The target is the YgiT-type zinc finger domain protein from the Terrabacteria group.

Target sequence: MFRCQKCKKWLKNITTETDVVYDGTIYHATNVPAKICPECGKITIYEIIQERIVQYATQRNVKNIDYAECENEEASASQLIL

Starting antibody Fv, numbered sequentially along each chain: VH: EVQLVESGGGLVQPGGSLRLSCAASEFTISKYGMSWVRQAPGKGLEWVSVIRKDGSTNYADSVKGRFTISRDNSKNTLYLQMNSLRAEDTGVYYCARVLDNIFNYWGQGTLVTVSS VL: DIQMTQSPSSLSASVGDRVTITCQASQDISSALNWYQQKPGKAPKLLIFDAAILMTGVPSRFSASGSGTDFTFTISSLQPEDIATYYCHQNDGLPWTFGQGTRLEIK

In silico complex, binder last:
Amino acid sequence: MFRCQKCKKWLKNITTETDVVYDGTIYHATNVPAKICPECGKITIYEIIQERIVQYATQRNVKNIDYAECENEEASASQLIL
Amino acid sequence: EVQLVESGGGLVQPGGSLRLSCAASEFTISKYGMSWVRQAPGKGLEWVSVIRKDGSTNYADSVKGRFTISRDNSKNTLYLQMNSLRAEDTGVYYCARVLDNIFNYWGQGTLVTVSS
Amino acid sequence: DIQMTQSPSSLSASVGDRVTITCQASQDISSALNWYQQKPGKAPKLLIFDAAILMTGVPSRFSASGSGTDFTFTISSLQPEDIATYYCHQNDGLPWTFGQGTRLEIK
């Protein structure tokens, strides 16, 4: 995940948009953290983030989200208590 | 919410065997990697073993040949068979769900004590 | 094996203080560095992955940065509920390894 499997180059951080399918529903997200290979251009998104896209969308009862805005809302609204 | 509940810990003599279980709920175990991570009393965390979605496994060198990770997808349960136990295997054993080779959910652990 | 060295091993601070913990890898691991919190008597909990990305529900007072071999974890304003031991963890290569932990206490 941290080096391109083909090119062996270190991946760079970007934001992108993507679709995630869960239980037959397609969710779309913008401003999603991703990795890009600077050589071949392949984009990879962590499965943890794909899981969060679905969670953010289902919690808000929508199919389209701005991922960065959802992150900001969650961080502002909650504290880590245990 | 995701829950992982370990069981099967206890007191055992050196050279003995134990089998740990980890029952998973609110997710399907076969869709994720699963791992055991242990912690000796008052010490840090040590990765023990992983079983991946495709069933492939890896082990820490300290347990290789003595421990076997496995799962029963029909029972949604992860196992760790521990043979030829040593005093240095003493600790709390955590079951963890693996995503992106990261431990994103943990059980509360089960204590294994290996002593005479 | 990739060895992870945390500093300090323990730390005592007051509510409202800025707390910084560092983690050093024995080789370049890019951003393959994660931070866990373990409260007394509890299991570890993932707070931060990929060096800097917060898990959902983690308060914004938590942050982290770094790449290569040197990584930093920061609590901008310490709260009483932050009493825990903090671990860094590398997932660049097997065996996956943790730092020795940093025990954080409130004065």

All structures and binding changes here are computed predictions rather than measurements.

What happens when the starting design takes VH D100E with VL D28E/N91G?

Result: Predicted binding is greatly reduced. VH Asp100 in CDR-H3 hydrogen-bonds to the backbone of target Glu47 and Ile48, while VL Asp28 and Asn91 rest against target Trp10 and Phe2, respectively. The longer glutamate may overshoot that backbone, but the variant has no reliable placement, so the cause is uncertain.

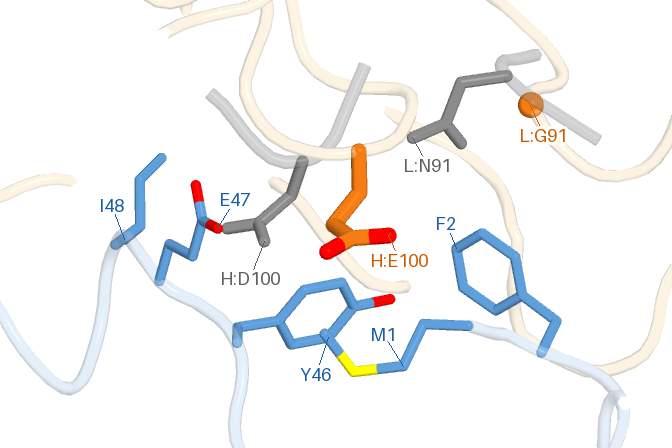
VH D100E and VL N91G near target Phe2, Glu47 and Ile48, with old side chains gray, new ones orange and target residues blue. In every panel, a dashed line is a polar contact in that particular model; the discussion ignores those that don't recur across predictions.

What about VL D92E alone, in CDR-L3?

Result: It is expected to enhance affinity and becomes the running best. The aspartate's salt bridge to target Arg3 gives way to packing against target Trp10. The charge is unchanged, so the extra methylene probably helps by reaching the indole ring.

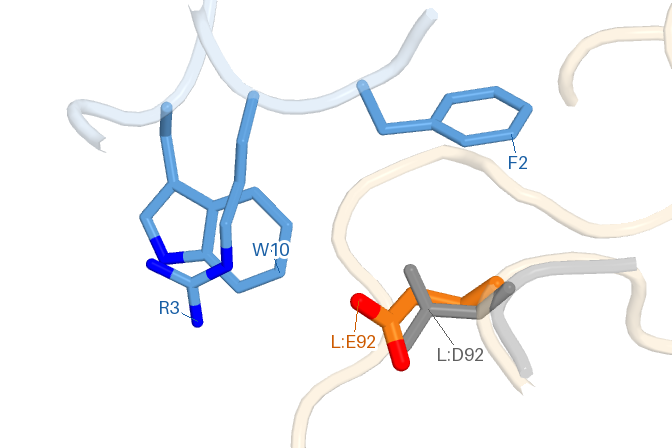
VL D92E beside target Phe2, Arg3 and Trp10.

How does this design respond to VH D100F with VL I29R/M55F?

Result: The variant comes out far behind in the prediction, without a dependable binding orientation. Phenylalanine's side chain cannot accept the hydrogen bonds that VH Asp100 receives. That is a plausible cause, though the variant also changes VL Met55, which lies against target Ile48, and VL Ile29, which grazes target Trp10.

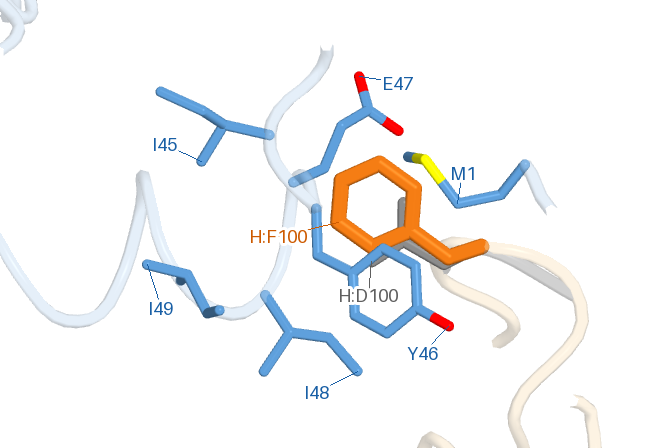
VH D100F laid onto the earlier design's pose, near target Tyr46, Glu47 and Ile48.

Does VL L54P, in CDR-L2, make a difference?

Result: Predicted binding is essentially unchanged, and the replacement is not kept. Leucine only brushes target Arg52 and Glu71, and proline only Glu71, so little appears to depend on this side chain.

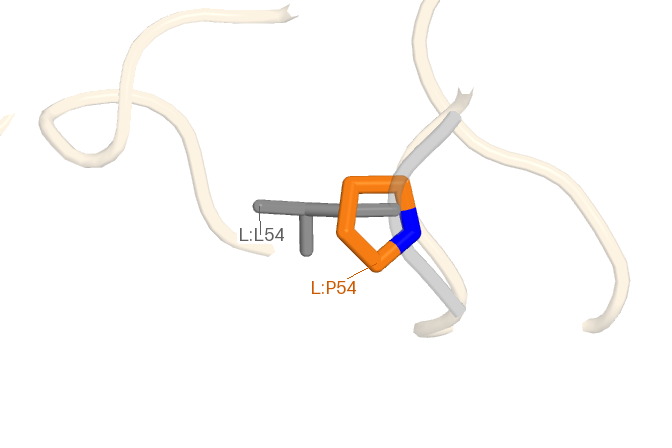
VL L54P, with no target residue close enough to be drawn.

What follows from introducing three serines, VL A32S/I53S/T56S?

Result: The combination is predicted to be harmful. VL Ser32 still meets target Phe2, but VL Asn91 no longer does, and VL Ser53 loses faint contacts with target Pro33 and Ile49. The hydrogen bond from VL position 56 moves from target Arg52 to Glu74, which also engages the VL Gly57 backbone. These new polar contacts apparently fail to repay the losses.

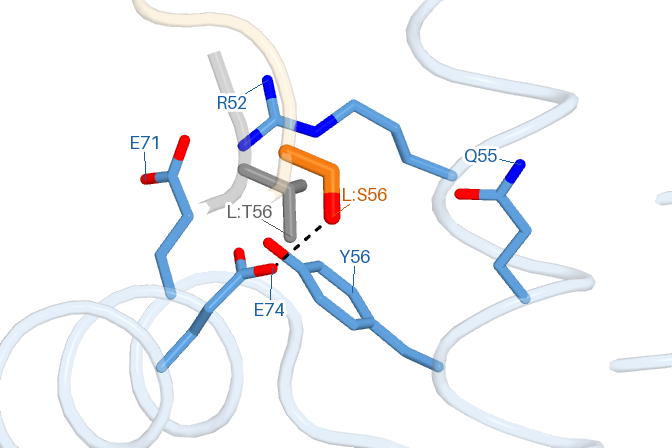
VL T56S among target Arg52, Gln55, Tyr56 and Glu74.

Where does VH D100P with VL D28V/S30R lead?

Result: By the model, this variant is much less likely to bind, and no convincing complex emerges. Proline removes the carboxylate that holds the target backbone, while both CDR-L1 replacements alter residues lying against target Trp10. Either change could be responsible.

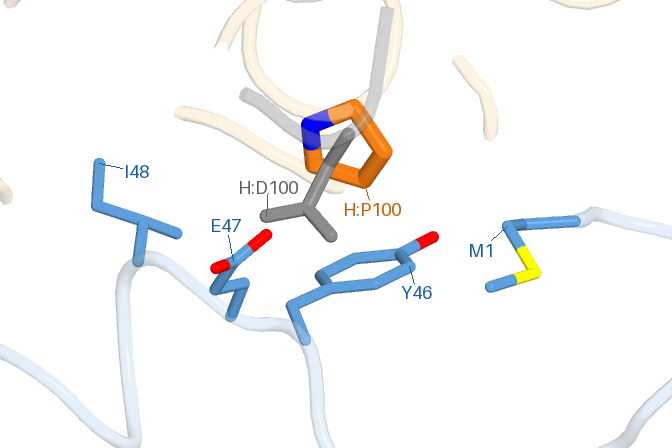
VH D100P near target Tyr46, Glu47 and Ile48.

VH Asp100 sits near the like-charged target Glu47, so what does VH D100K do alongside VL A32L/F49M?

Result: Predicted binding is reduced. The antibody docks differently, with VH Lys100 against target Ile43 and Ile45 instead of pairing with Glu47. VL position 32 moves from target Phe2 to Lys42, and VL position 49 leaves target Tyr46, Ile48 and Ile49 for Asp19. The aspartate's hydrogen bonds may matter more than the nearby repulsion.

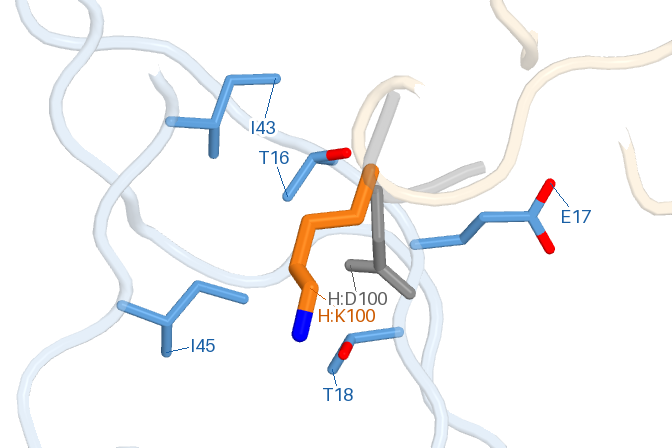
VH D100K near target Ile43 and Ile45, with the old binder laid onto the new pose.

What does a single added hydroxyl do in the framework replacement VL F49Y?

Result: It is expected to reduce affinity. Phenylalanine nestles against target Tyr46, Ile48 and Ile49, whereas tyrosine retains only Ile48. This hydrophobic patch seems to accommodate a polar tip poorly.

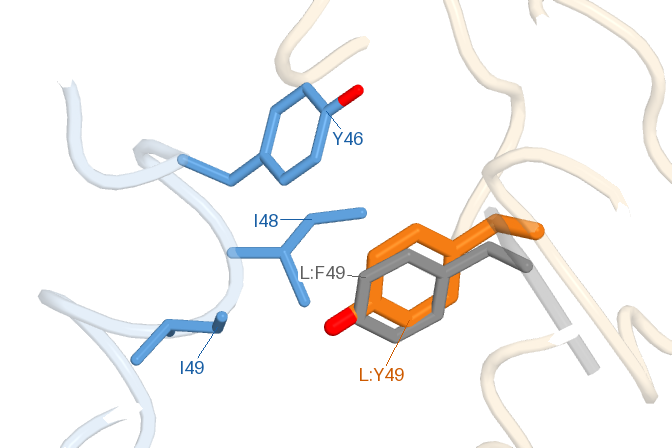
VL F49Y facing target Tyr46, Ile48 and Ile49.

How does VH L99K fare together with VL I53L/L54P?

Result: It comes out ahead in the prediction, and all three replacements enter the running best. In CDR-H3, VH Lys99 preserves leucine's packing against target Glu47, Ile48 and Glu51 and adds a salt bridge to Glu51. A hydrocarbon stem with a positive tip plausibly suits this acidic helix.

VL Leu53 settles against target Pro33, and the backbones of VL Pro54 and Gly57 hydrogen-bond to target Arg52 and Ser78, respectively. Meanwhile, VH Tyr32 and Arg97 let go of target Glu51, and VH Lys53 of target Glu47. No single replacement can claim the gain, though VL L54P alone is neutral.

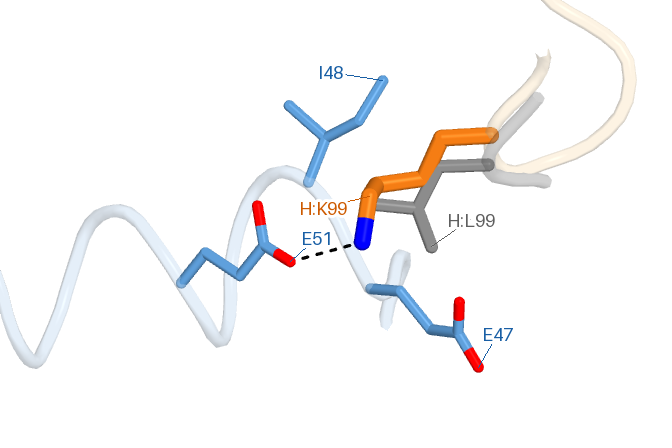
VH L99K beside target Glu47, Ile48 and Glu51.

What if VL S30H/D50I/N91T is added?

Result: This is predicted to be very harmful, leaving the antibody's position unresolved. VL Asp50 in CDR-L2 forms a salt bridge with target Lys35 and a hydrogen bond with target Tyr46, and isoleucine's side chain can supply neither. Disturbing VL Ser30 at target Trp10 and VL Asn91 at target Phe2 may also contribute.

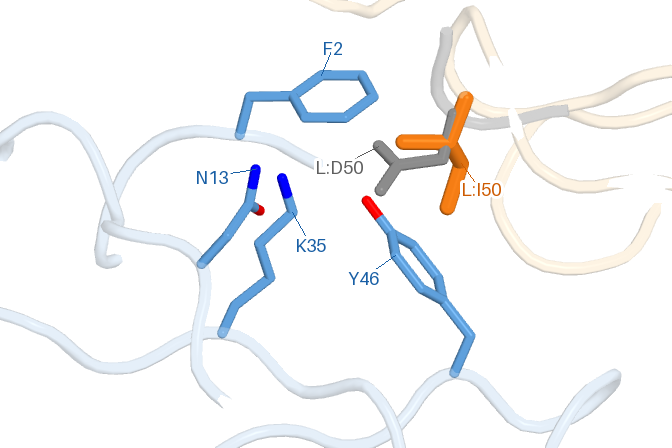
VL D50I near target Phe2, Asn13, Lys35 and Tyr46.

And what of VL A52M/E92L/G93S?

Result: Predicted binding is improved, making this the running best. VL Leu92 touches both target Phe2 and Trp10, where glutamate reaches only Trp10, although VL Asp28 loses its own contact with that ring. VL positions 52 and 93 have no consistent target contact before or after. Hydrophobic packing by the leucine is the likeliest explanation, but it is not tested alone.

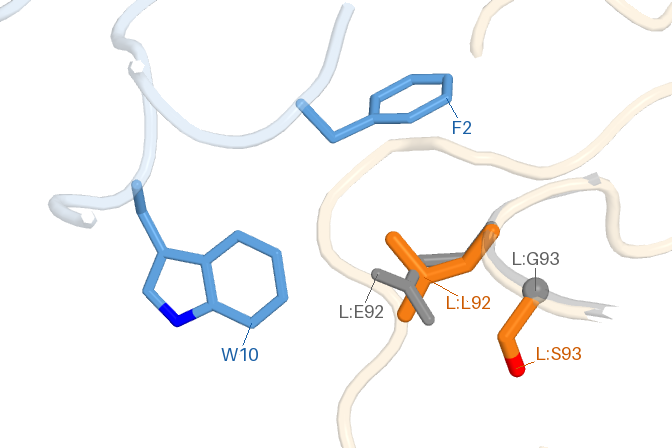
VL E92L/G93S beside target Phe2 and Trp10.

Does it matter if CDR-L2 takes a shorter, branched side chain through VL M55V?

Result: The variant is less likely to bind, by the model. Methionine only skims target Ile48 and Arg52, and valine only Arg52, but contacts vanish elsewhere. VH Asp100 stops packing against target Glu47, and VL Gly57 and Ser60 lose hydrogen bonds to target Ser78 and Gln79. Methionine may help position the surrounding loops.

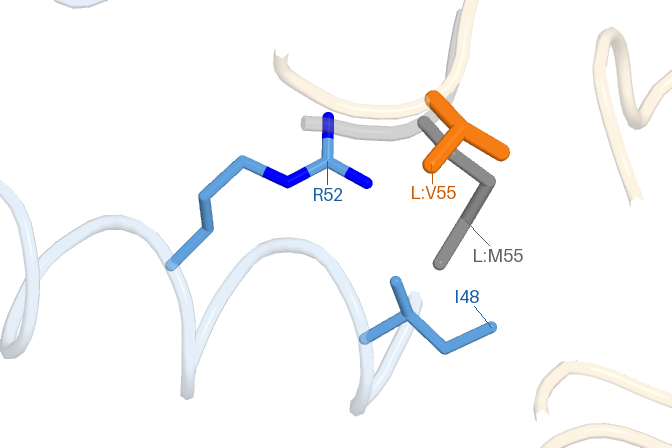
VL M55V near target Ile48 and Arg52.

What is the effect of VH K99N with VL L53F/N91I?

Result: Together they are expected to reduce affinity. VH Asn99 hydrogen-bonds to target Glu47 but lacks the salt bridges that lysine by now makes with both Glu47 and Glu51. The VL replacements keep their target partners, Pro33 and Phe2. Hydrogen bonds from VH Asp100 to target Ile48 and VL Gly57 to target Ser78 disappear, and new packing by VH Asn104 and VL Ser60 apparently cannot compensate.

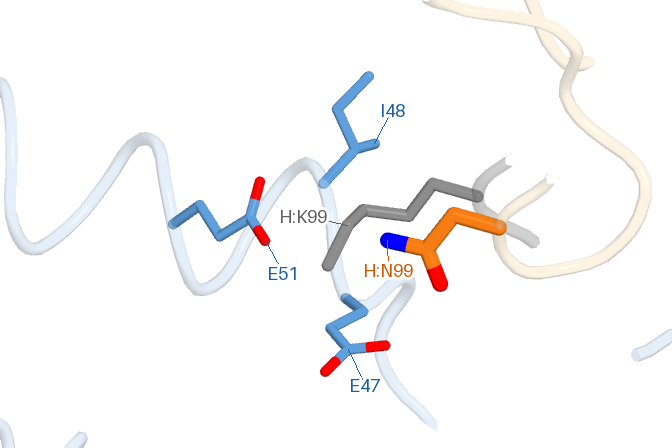
VH K99N beside target Glu47, Ile48 and Glu51.

How do two aromatic rings in CDR-H3, VH K99F/I102Y, perform with VL P54G?

Result: Predicted binding is sharply reduced, with no trustworthy arrangement to inspect. Phenylalanine forfeits the lysine's salt bridges, and tyrosine may crowd target Tyr46, where VH Ile102 rests. Glycine could also loosen the VL backbone that bonds to target Arg52.

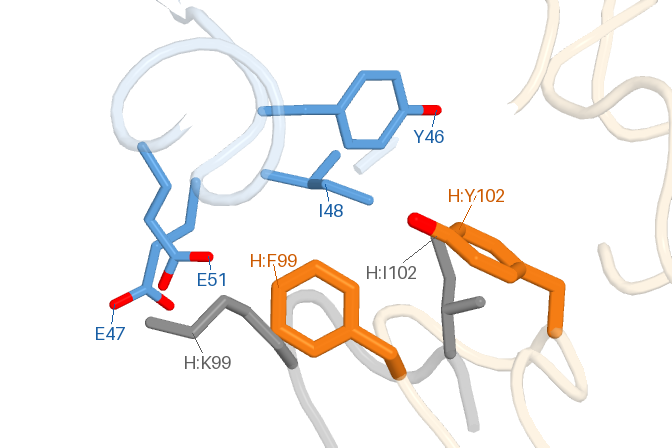
VH K99F/I102Y near target Tyr46, Glu47, Ile48 and Glu51.

With the neighboring CDR-L2 now altered, how does VL F49Y fare?

Result: It again comes out behind in the prediction. Tyrosine keeps target Tyr46 and Ile48 this time but still loses Ile49, suggesting that phenylalanine fits this patch better in both settings.

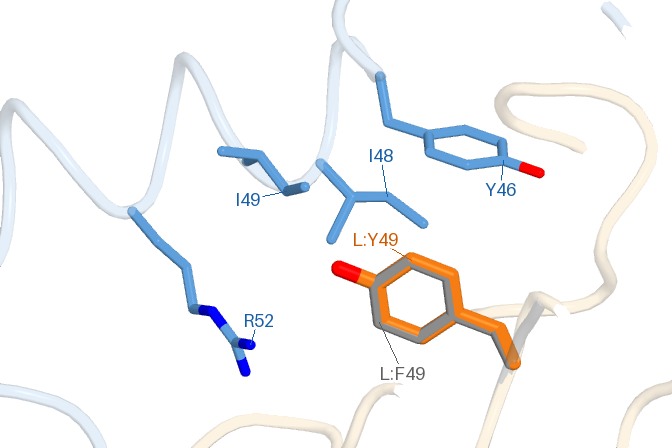
VL F49Y facing target Tyr46, Ile48, Ile49 and Arg52.

The best design overall carries VH L99K and VL A52M/I53L/L54P/D92L/G93S. It comes out far ahead of the start in the prediction, with moderate confidence in the modelled interface.

Final sequence: VH: EVQLVESGGGLVQPGGSLRLSCAASEFTISKYGMSWVRQAPGKGLEWVSVIRKDGSTNYADSVKGRFTISRDNSKNTLYLQMNSLRAEDTGVYYCARVKDNIFNYWGQGTLVTVSS VL: DIQMTQSPSSLSASVGDRVTITCQASQDISSALNWYQQKPGKAPKLLIFDAMLPMTGVPSRFSASGSGTDFTFTISSLQPEDIATYYCHQNLSLPWTFGQGTRLEIK

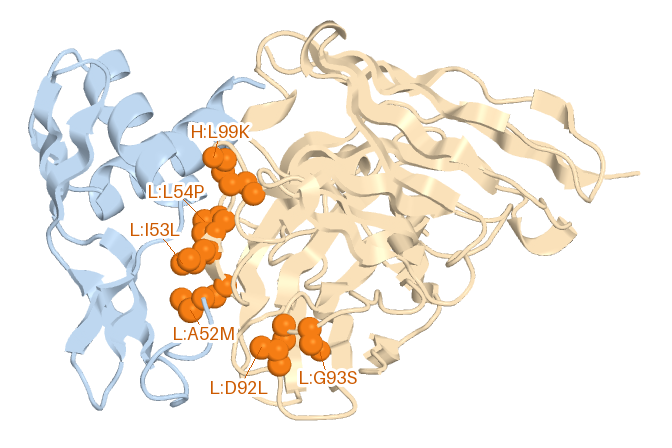
The final complex, with the target pale blue, the binder pale orange and side chains that differ from the start as orange spheres.

The predictions favor a binder that meets the target's Glu47 to Glu51 helical stretch with a long, positive side chain at VH 99 and an aspartate at VH 100 to accept backbone hydrogen bonds. Around target Tyr46, Ile48 and Ile49, they favor nonpolar packing from VL Phe49 and VH Ile102, with VL Asp50 engaging target Lys35 and Tyr46. Target Phe2 and Trp10 appear to welcome leucine at VL 92, as does target Pro33 at VL 53.

The clearest replacements to avoid are tyrosine at VL 49 and valine at VL 55, each predicted to be harmful alone. Every variant that replaces VH Asp100, VH Lys99, VL Asp50 or VL Asn91 also falls behind, so these are worth keeping, although that evidence comes only from combined replacements.